User: How does a small protein hold on to a surface where greasy and aromatic side chains lie among charged ones? That is the problem posed by this site on a DUF2521 family protein from Peribacillus, and the candidate is a 77-residue helical minibinder.

Target sequence: MGGTIVNVIMDLQERQREKQIKYERRILRELSLEQVKKRFVQYFDKGYIDVVEEGCLDIAIEAFLLGAHYSKFGYYGESEEEVRARCFQEEKYLVDTLFHFIRYWGKIGSNENFEEGLYYRCEGYVEAWWKDGFKTGEKRHKMKLH

Starting binder: MSEELRKAAKEFEEALRNHPDDEELLAKKYKALYAAAKEYAAETGDEEYVEAVKEAGRELGRKFYGIPDRVRLLREQ

The two are predicted to dock like this:
Amino acid sequence: MGGTIVNVIMDLQERQREKQIKYERRILRELSLEQVKKRFVQYFDKGYIDVVEEGCLDIAIEAFLLGAHYSKFGYYGESEEEVRARCFQEEKYLVDTLFHFIRYWGKIGSNENFEEGLYYRCEGYVEAWWKDGFKTGEKRHKMKLH
Amino acid sequence: MSEELRKAAKEFEEALRNHPDDEELLAKKYKALYAAAKEYAAETGDEEYVEAVKEAGRELGRKFYGIPDRVRLLREQ
Repeated sequence: MGGTIVNVIMDLQERQREKQIKYERRILRELSLEQVKKRFVQYFDKGYIDVVEEGCLDIAIEAFLLGAHYSKFGYYGESEEEVRARCFQEEKYLVDTLFHFIRYWGKIGSNENFEEGLYYRCEGYVEAWWKDGFKTGEKRHKMKLH
Repeated sequence: MSEELRKAAKEFEEALRNHPDDEELLAKKYKALYAAAKEYAAETGDEEYVEAVKEAGRELGRKFYGIPDRVRLLREQ
């Protein structure tokens, strides 16, 4: 009896995870690795090691998905500003993660990895990806209703 | 493996073992290890250590900073 109930719960959790992965893959079809790499160089100086660049691309994709996940509120009538306020803490976590990662791991041969304005660049980078994800998600919602 | 690469690997392993929470120290030692592995590859043509060091860096980023493994999803497209 207890084993059967646990199996059903685990089955439901796995199906939910599979649905989430499928949704994320559909959303990410709007994004190419080339596009993600291009924005990275627009926001950050050259000289970062490959692992740092790759981690920054990981954060970009996460920000894009965050915007897409919250886009339903925009579809239901909230402004982009109102929707961003809903996920302020999640967005701030990504910015802080990115900043700390770059600050300590950034450049080979330097004892100081801090750049003037690095935090502001991290904020802009995350915001730009969030907004693109938000717009992509809104477009998908409109298509489903039409 | 060169003497410089061996020294850098040993120092990184000691830092990881003895100071697992010291992100500044680990980043410093990792960068030295990465540079030594790249130099070895440039001298010998053997990329084996560079790939191993890159994987270690990804694991530390995920474990220490919570960096998600998202770029892989784009590569699979």

Model: It has to cover nonpolar groups without stranding charges away from water or a partner. At the start, binder helices 2 and 3 meet the target around Y104 and W105, while the following loop and helix 4 lie along its acidic E54, D58 and E62. All structures and effects here come from a predictive model rather than measurement, and real binding may differ.

User: Each step is compared with the working design, the best so far. What does I67L do to the starting binder?

Model: It is predicted to destabilize the complex. I67, in the loop before helix 4, rests against target D58, I59 and F101. The leucine variant has no reliable pose, so its contacts are unknown. Leucine is just as greasy but branches farther from the backbone, which suggests that shape matters here.

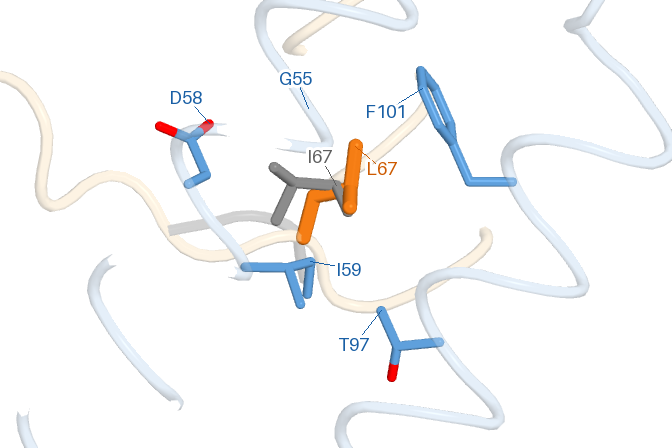
I67L beside target D58, I59 and F101, with the old side chain gray, the new one orange and target residues blue. Dashes in these pictures mark polar contacts in a single prediction; some don't hold up in repeat predictions, and the text doesn't count them.

User: Next is E24Q+Y34P, both in helix 2.

Model: The pair is predicted to destabilize the complex greatly, leaving no trustworthy pose. Originally, binder E24 leans on target Y104, while Y34 touches I49 and I108 and hydrogen-bonds to D50. Proline tends to disrupt helices and is the natural suspect, but this step cannot separate the mutations.

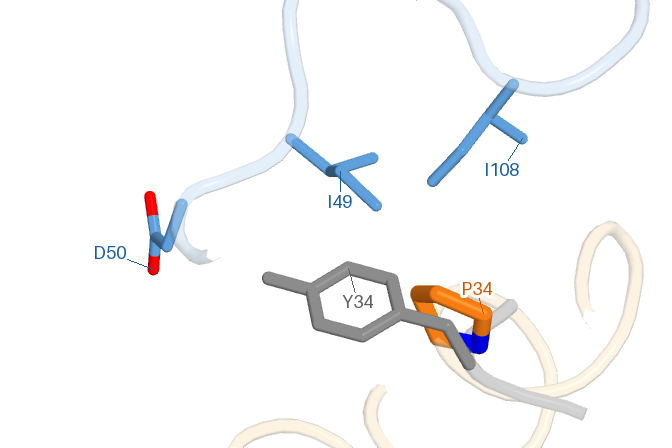
Y34P laid onto the earlier pose, near target I49, D50 and I108.

User: And K7R, in helix 1?

Model: Predicted stability is about the same. Neither side chain makes a steady contact with the target, and the positive charge is preserved. The starting binder remains the working design.

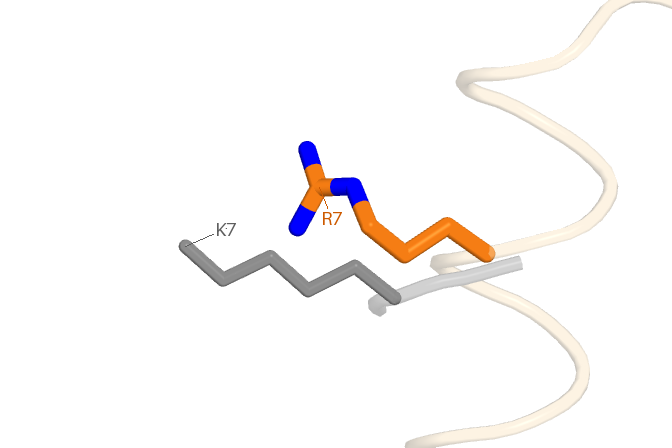
K7R, with no target residue close enough to be drawn.

User: What about A35L+R70Y?

Model: Together they are predicted to stabilize the complex, and both enter the working design. In helix 2, L35 packs against target I108, which alanine only grazes. In helix 4, Y70 gives up arginine's salt bridges to target E24 and E62, but hydrogen-bonds to that E24 and retains the packing against I61, E62 and L65 and the backbone bond to D58. Binder E23 and F64 also gain contact with target W105. More nonpolar coverage may help, though neither mutation can take the credit alone.

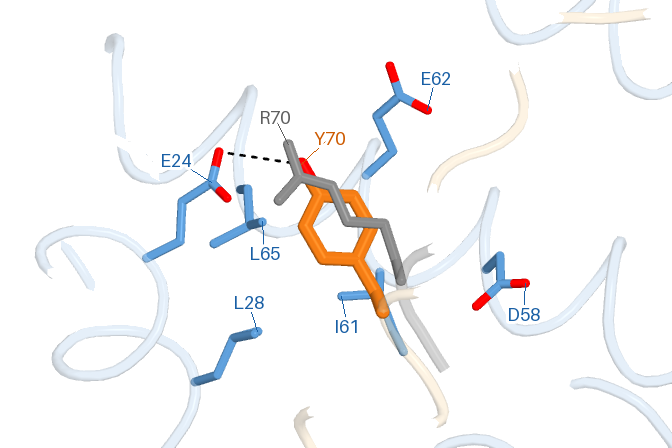
R70Y among target E24, D58, I61, E62 and L65.

User: On that new background, how does I67V+E76A fare?

Model: A large destabilization is predicted, with no dependable pose. Valine shortens the side chain resting on target D58, I59 and F101. Alanine removes a helix 4 acid that only brushes target R25 in the working design. These contacts do not reveal which change is responsible.

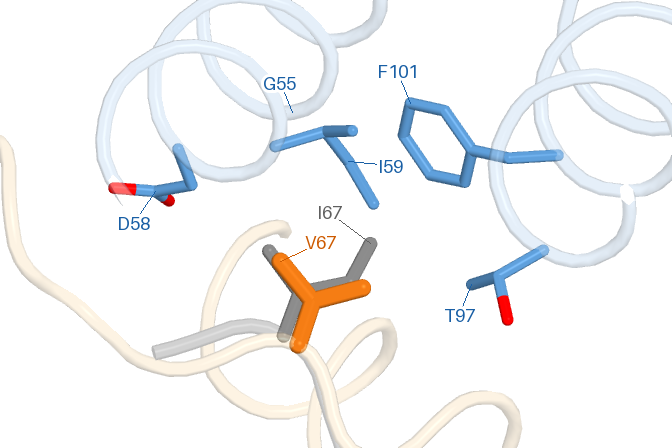
I67V near target D58, I59 and F101.

User: Suppose the next step is Y70H.

Model: That is predicted to destabilize the complex. Histidine keeps the backbone bond to target D58, packs against D58, I61 and E62, and hydrogen-bonds to E62. It no longer reaches target E24 or L65, and binder L74 loses target L33. A small polar ring may suit this partly greasy spot less well.

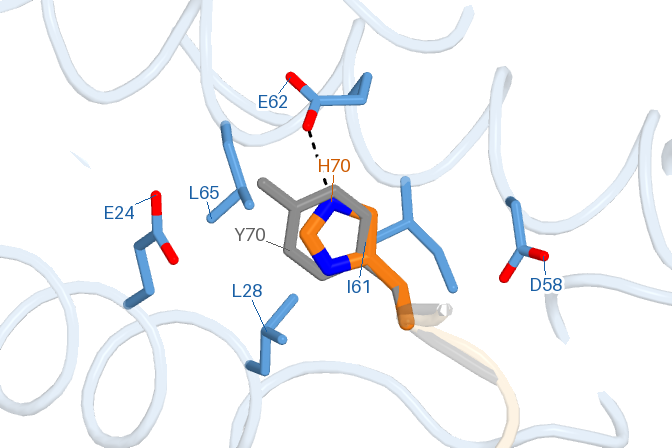
Y70H among target E24, D58, I61, E62 and L65.

User: What happens with Y34R?

Model: The complex is predicted to be much less stable, and no convincing pose emerges. Y34 hydrogen-bonds to target D50, so arginine might seem a good partner for that acid. However, the nearby target V51, W105 and I108 are largely nonpolar and may accommodate a charge poorly.

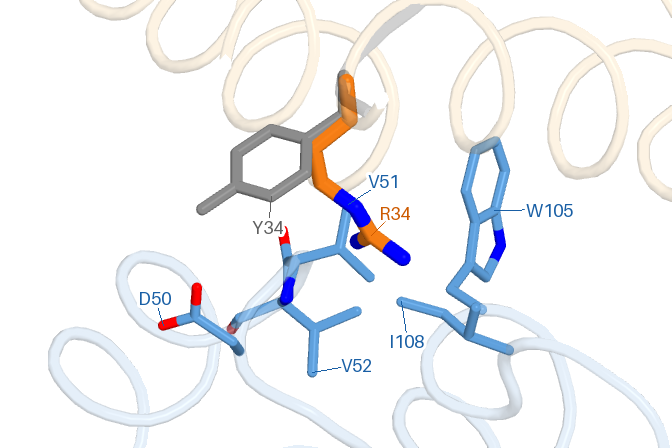
Y34R laid onto the earlier pose, near target D50, V51, W105 and I108.

User: And L74A, in helix 4?

Model: It is predicted to destabilize the complex severely. L74 nestles among target L28, L33 and I61, and the alanine variant cannot be placed with confidence. A lone methyl group probably leaves this hydrophobic pocket unfilled.

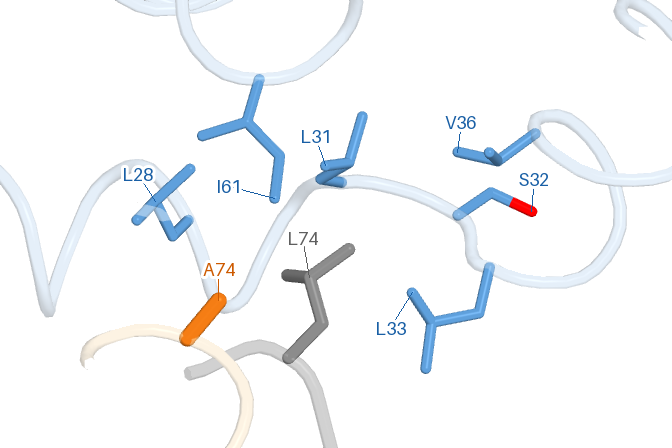
L74A with target L28, L33 and I61.

User: How about its neighbor, with L73D?

Model: Here too the prediction is a large destabilization, without a credible pose. L73 only skims target R25, so lost contacts hardly explain it. Aspartate is a poor helix former and would put a charge near target I21 and L28, either of which could contribute.

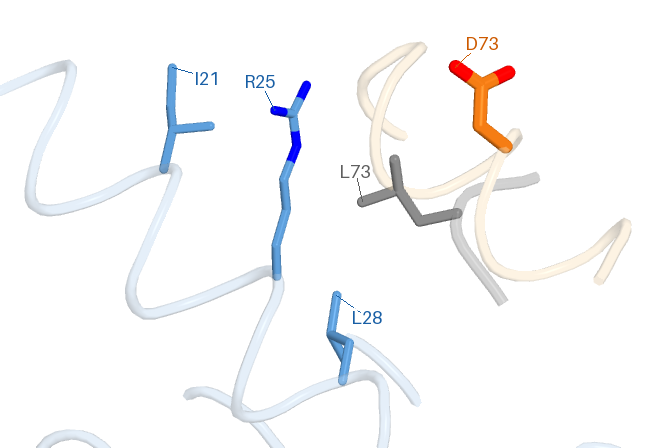
L73D near target I21, R25 and L28.

User: Back in the loop, what does P68A do?

Model: It is predicted to destabilize the complex markedly. P68 lies against target E62, while the alanine variant has no settled pose. Proline restricts the backbone, so it may hold the loop in a shape that presents helix 4 to the target.

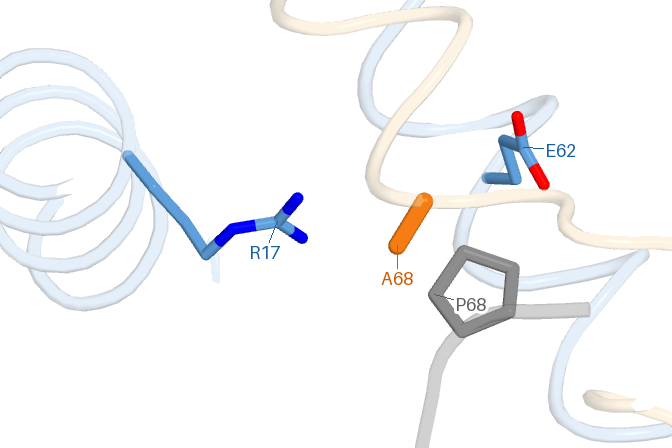
P68A laid onto the earlier pose, near target R17 and E62.

User: What comes of L35A+R58E?

Model: Predicted stability hardly changes, so neither mutation is kept. A35 loses the contact with target I108. In helix 3, E58 gives up arginine's salt bridge to target E54, instead touching V52 and hydrogen-bonding to the backbone of E54 and G55. Binder A27 and K31 gain packing against target Y104. Gains may offset losses, which leaves each mutation's own effect uncertain.

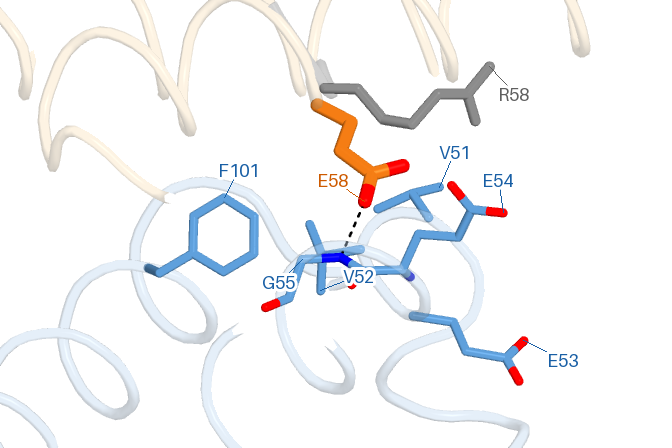
R58E near target V52, E54 and G55, with the old binder laid onto the new pose.

User: What about the binder's E24Q by itself?

Model: The complex is predicted to be about as stable as before, and the mutation is not adopted. Acid and amide alike make only glancing contact with target Y104. This points toward Y34P as the trouble in the earlier pair, although the background has since changed.

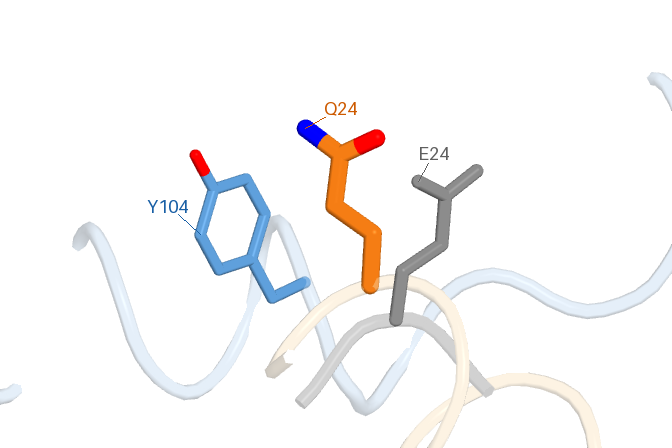
E24Q beside target Y104.

User: And R75Q, in helix 4?

Model: No appreciable change in stability is predicted, so R75 stays. Glutamine trades the salt bridge with target E54 for packing against L33. That ion pair seems dispensable, perhaps because water competes for both charges.

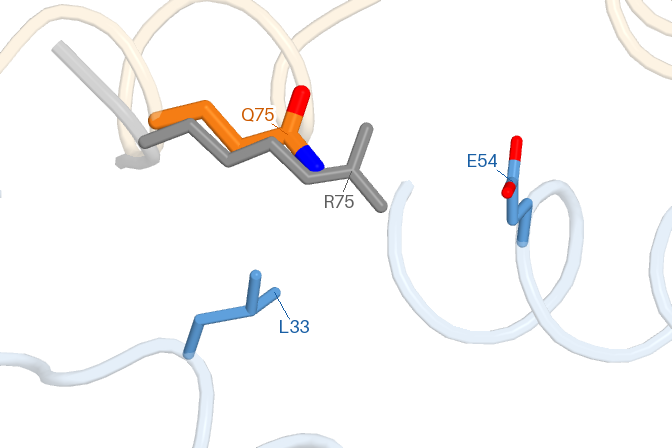
R75Q with target L33 and E54.

User: How does Y70M compare?

Model: It leaves predicted stability essentially level, and tyrosine is retained. Methionine packs against target D58, I61 and E62 and keeps the backbone bond to D58. Like histidine, it loses target E24 and L65, so those losses alone cannot explain histidine's result. A sizable, mostly nonpolar side chain may be what counts.

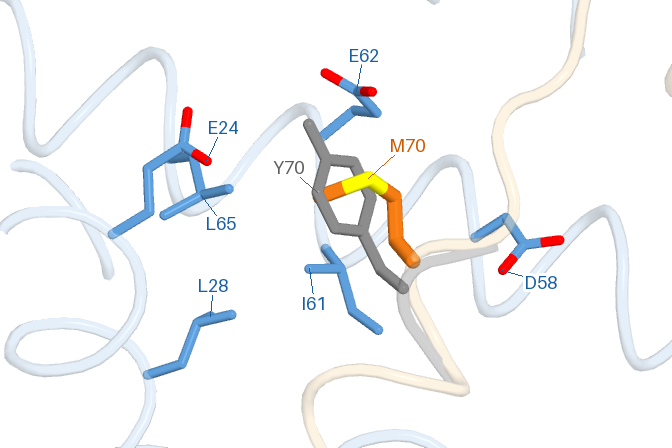
Y70M among target E24, D58, I61, E62 and L65.

User: What does I67V do alone?

Model: It is predicted to stabilize the complex greatly and joins the working design. Valine keeps target D58 and I59 but exchanges F101 for E62, and the pose shifts. Binder A27, K31 and E55 gain packing against target Y104, I108 and I9, respectively, while the Y34 hydrogen bond to target D50 and the R58 salt bridge to target E54 disappear. The shorter side chain may let the whole binder seat better. The earlier I67V+E76A result now implicates E76A, at least in that combination.

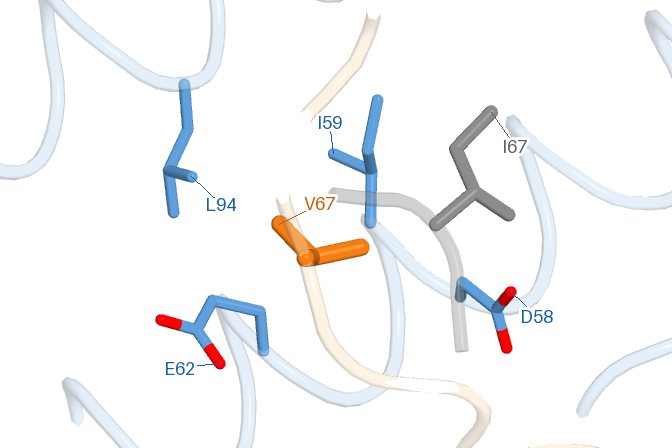
I67V near target D58, I59 and E62, with the old binder laid onto the new pose.

User: From there, what about V67L+P68G?

Model: This pair is predicted to destabilize the complex substantially. L67 touches target G55, I59 and F101, leaving D58 and E62. G68 makes a backbone hydrogen bond to target D58 but lacks proline's contact with I21. The pose moves, and binder E55 and E59 lose their hold on target I9, Q13 and L12. Extra bulk and a looser loop are both plausible causes, in line with I67L and P68A.

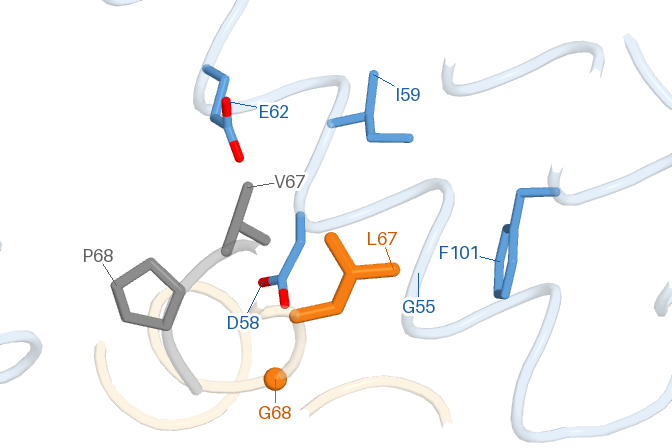
V67L+P68G near target G55, D58, I59, E62 and F101, with the old binder laid onto the new pose.

User: And E23P, in helix 2?

Model: A strong destabilization is predicted. E23 hydrogen-bonds to target H100 and W105 and packs against Y104 and W105, whereas proline retains only Y104. Binder A27 and K31 also lose contacts with Y104. Proline cannot replace the glutamate's hydrogen bonds and may disturb the helix as well.

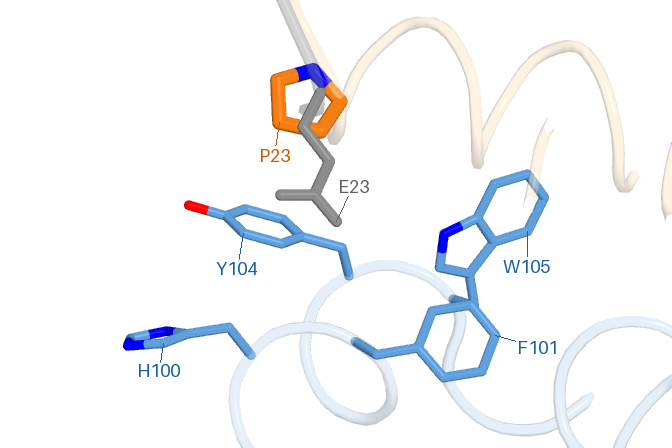
E23P beside target H100, Y104 and W105.

User: What does Y34L do?

Model: It is predicted to stabilize the complex and is carried forward. In the current pose Y34 touches target I49 and no longer bonds to D50. Leucine keeps I49 and adds I108, although binder E55 loses target I9 and Q13. A neutral, helix-friendly side chain seems to suit these isoleucines, consistent with the results for proline and arginine.

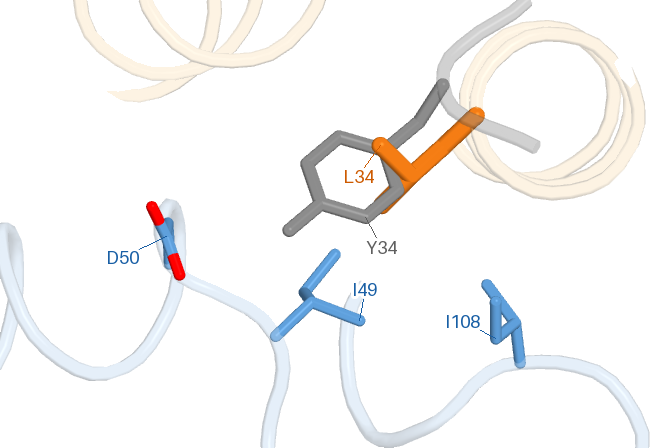
Y34L with target I49, D50 and I108.

User: Which design is best overall?

Model: The one carrying Y34L+A35L+I67V+R70Y. It is predicted to form a far more stable complex than the starting binder, with a confidently modelled interface.

Final binder: MSEELRKAAKEFEEALRNHPDDEELLAKKYKALLLAAKEYAAETGDEEYVEAVKEAGRELGRKFYGVPDYVRLLREQ

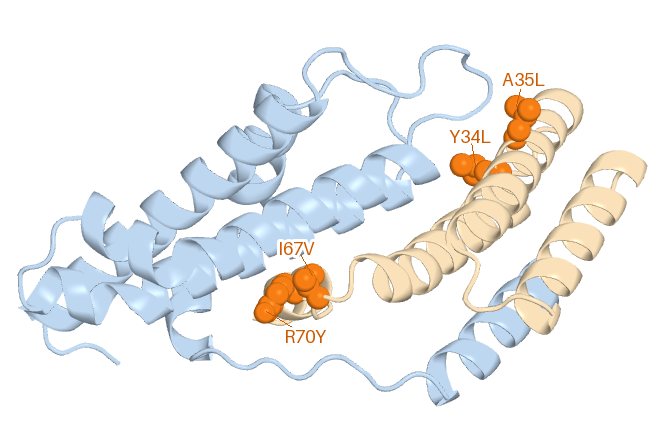
The whole final complex, with the target pale blue, the binder pale orange and side chains that differ from the start as orange spheres.

User: So what does this target want from a binder?

Model: The predictions favor well-fitted nonpolar side chains with selected hydrogen bonds. On helix 2, they favor E23 bonding to target H100 and W105, and leucine at 34 against I49 and I108. L35 also covers target I108, though its own contribution is unresolved. In the loop, they favor a compact valine at 67 beside target D58, I59 and E62, followed by a rigid P68. On helix 4, they favor tyrosine or methionine at 70 over target I61, and leucine at 74 among L28, L33 and I61.

They disfavor proline at 23 and probably 34, arginine at 34, leucine at 67, a more flexible residue at 68, histidine at 70, aspartate at 73, alanine at 74 and probably alanine at 76. The salt bridges from binder R58 and R75 to target E54 appear replaceable, so despite this site's many acids, the predictions favor shape and packing over charge pairing.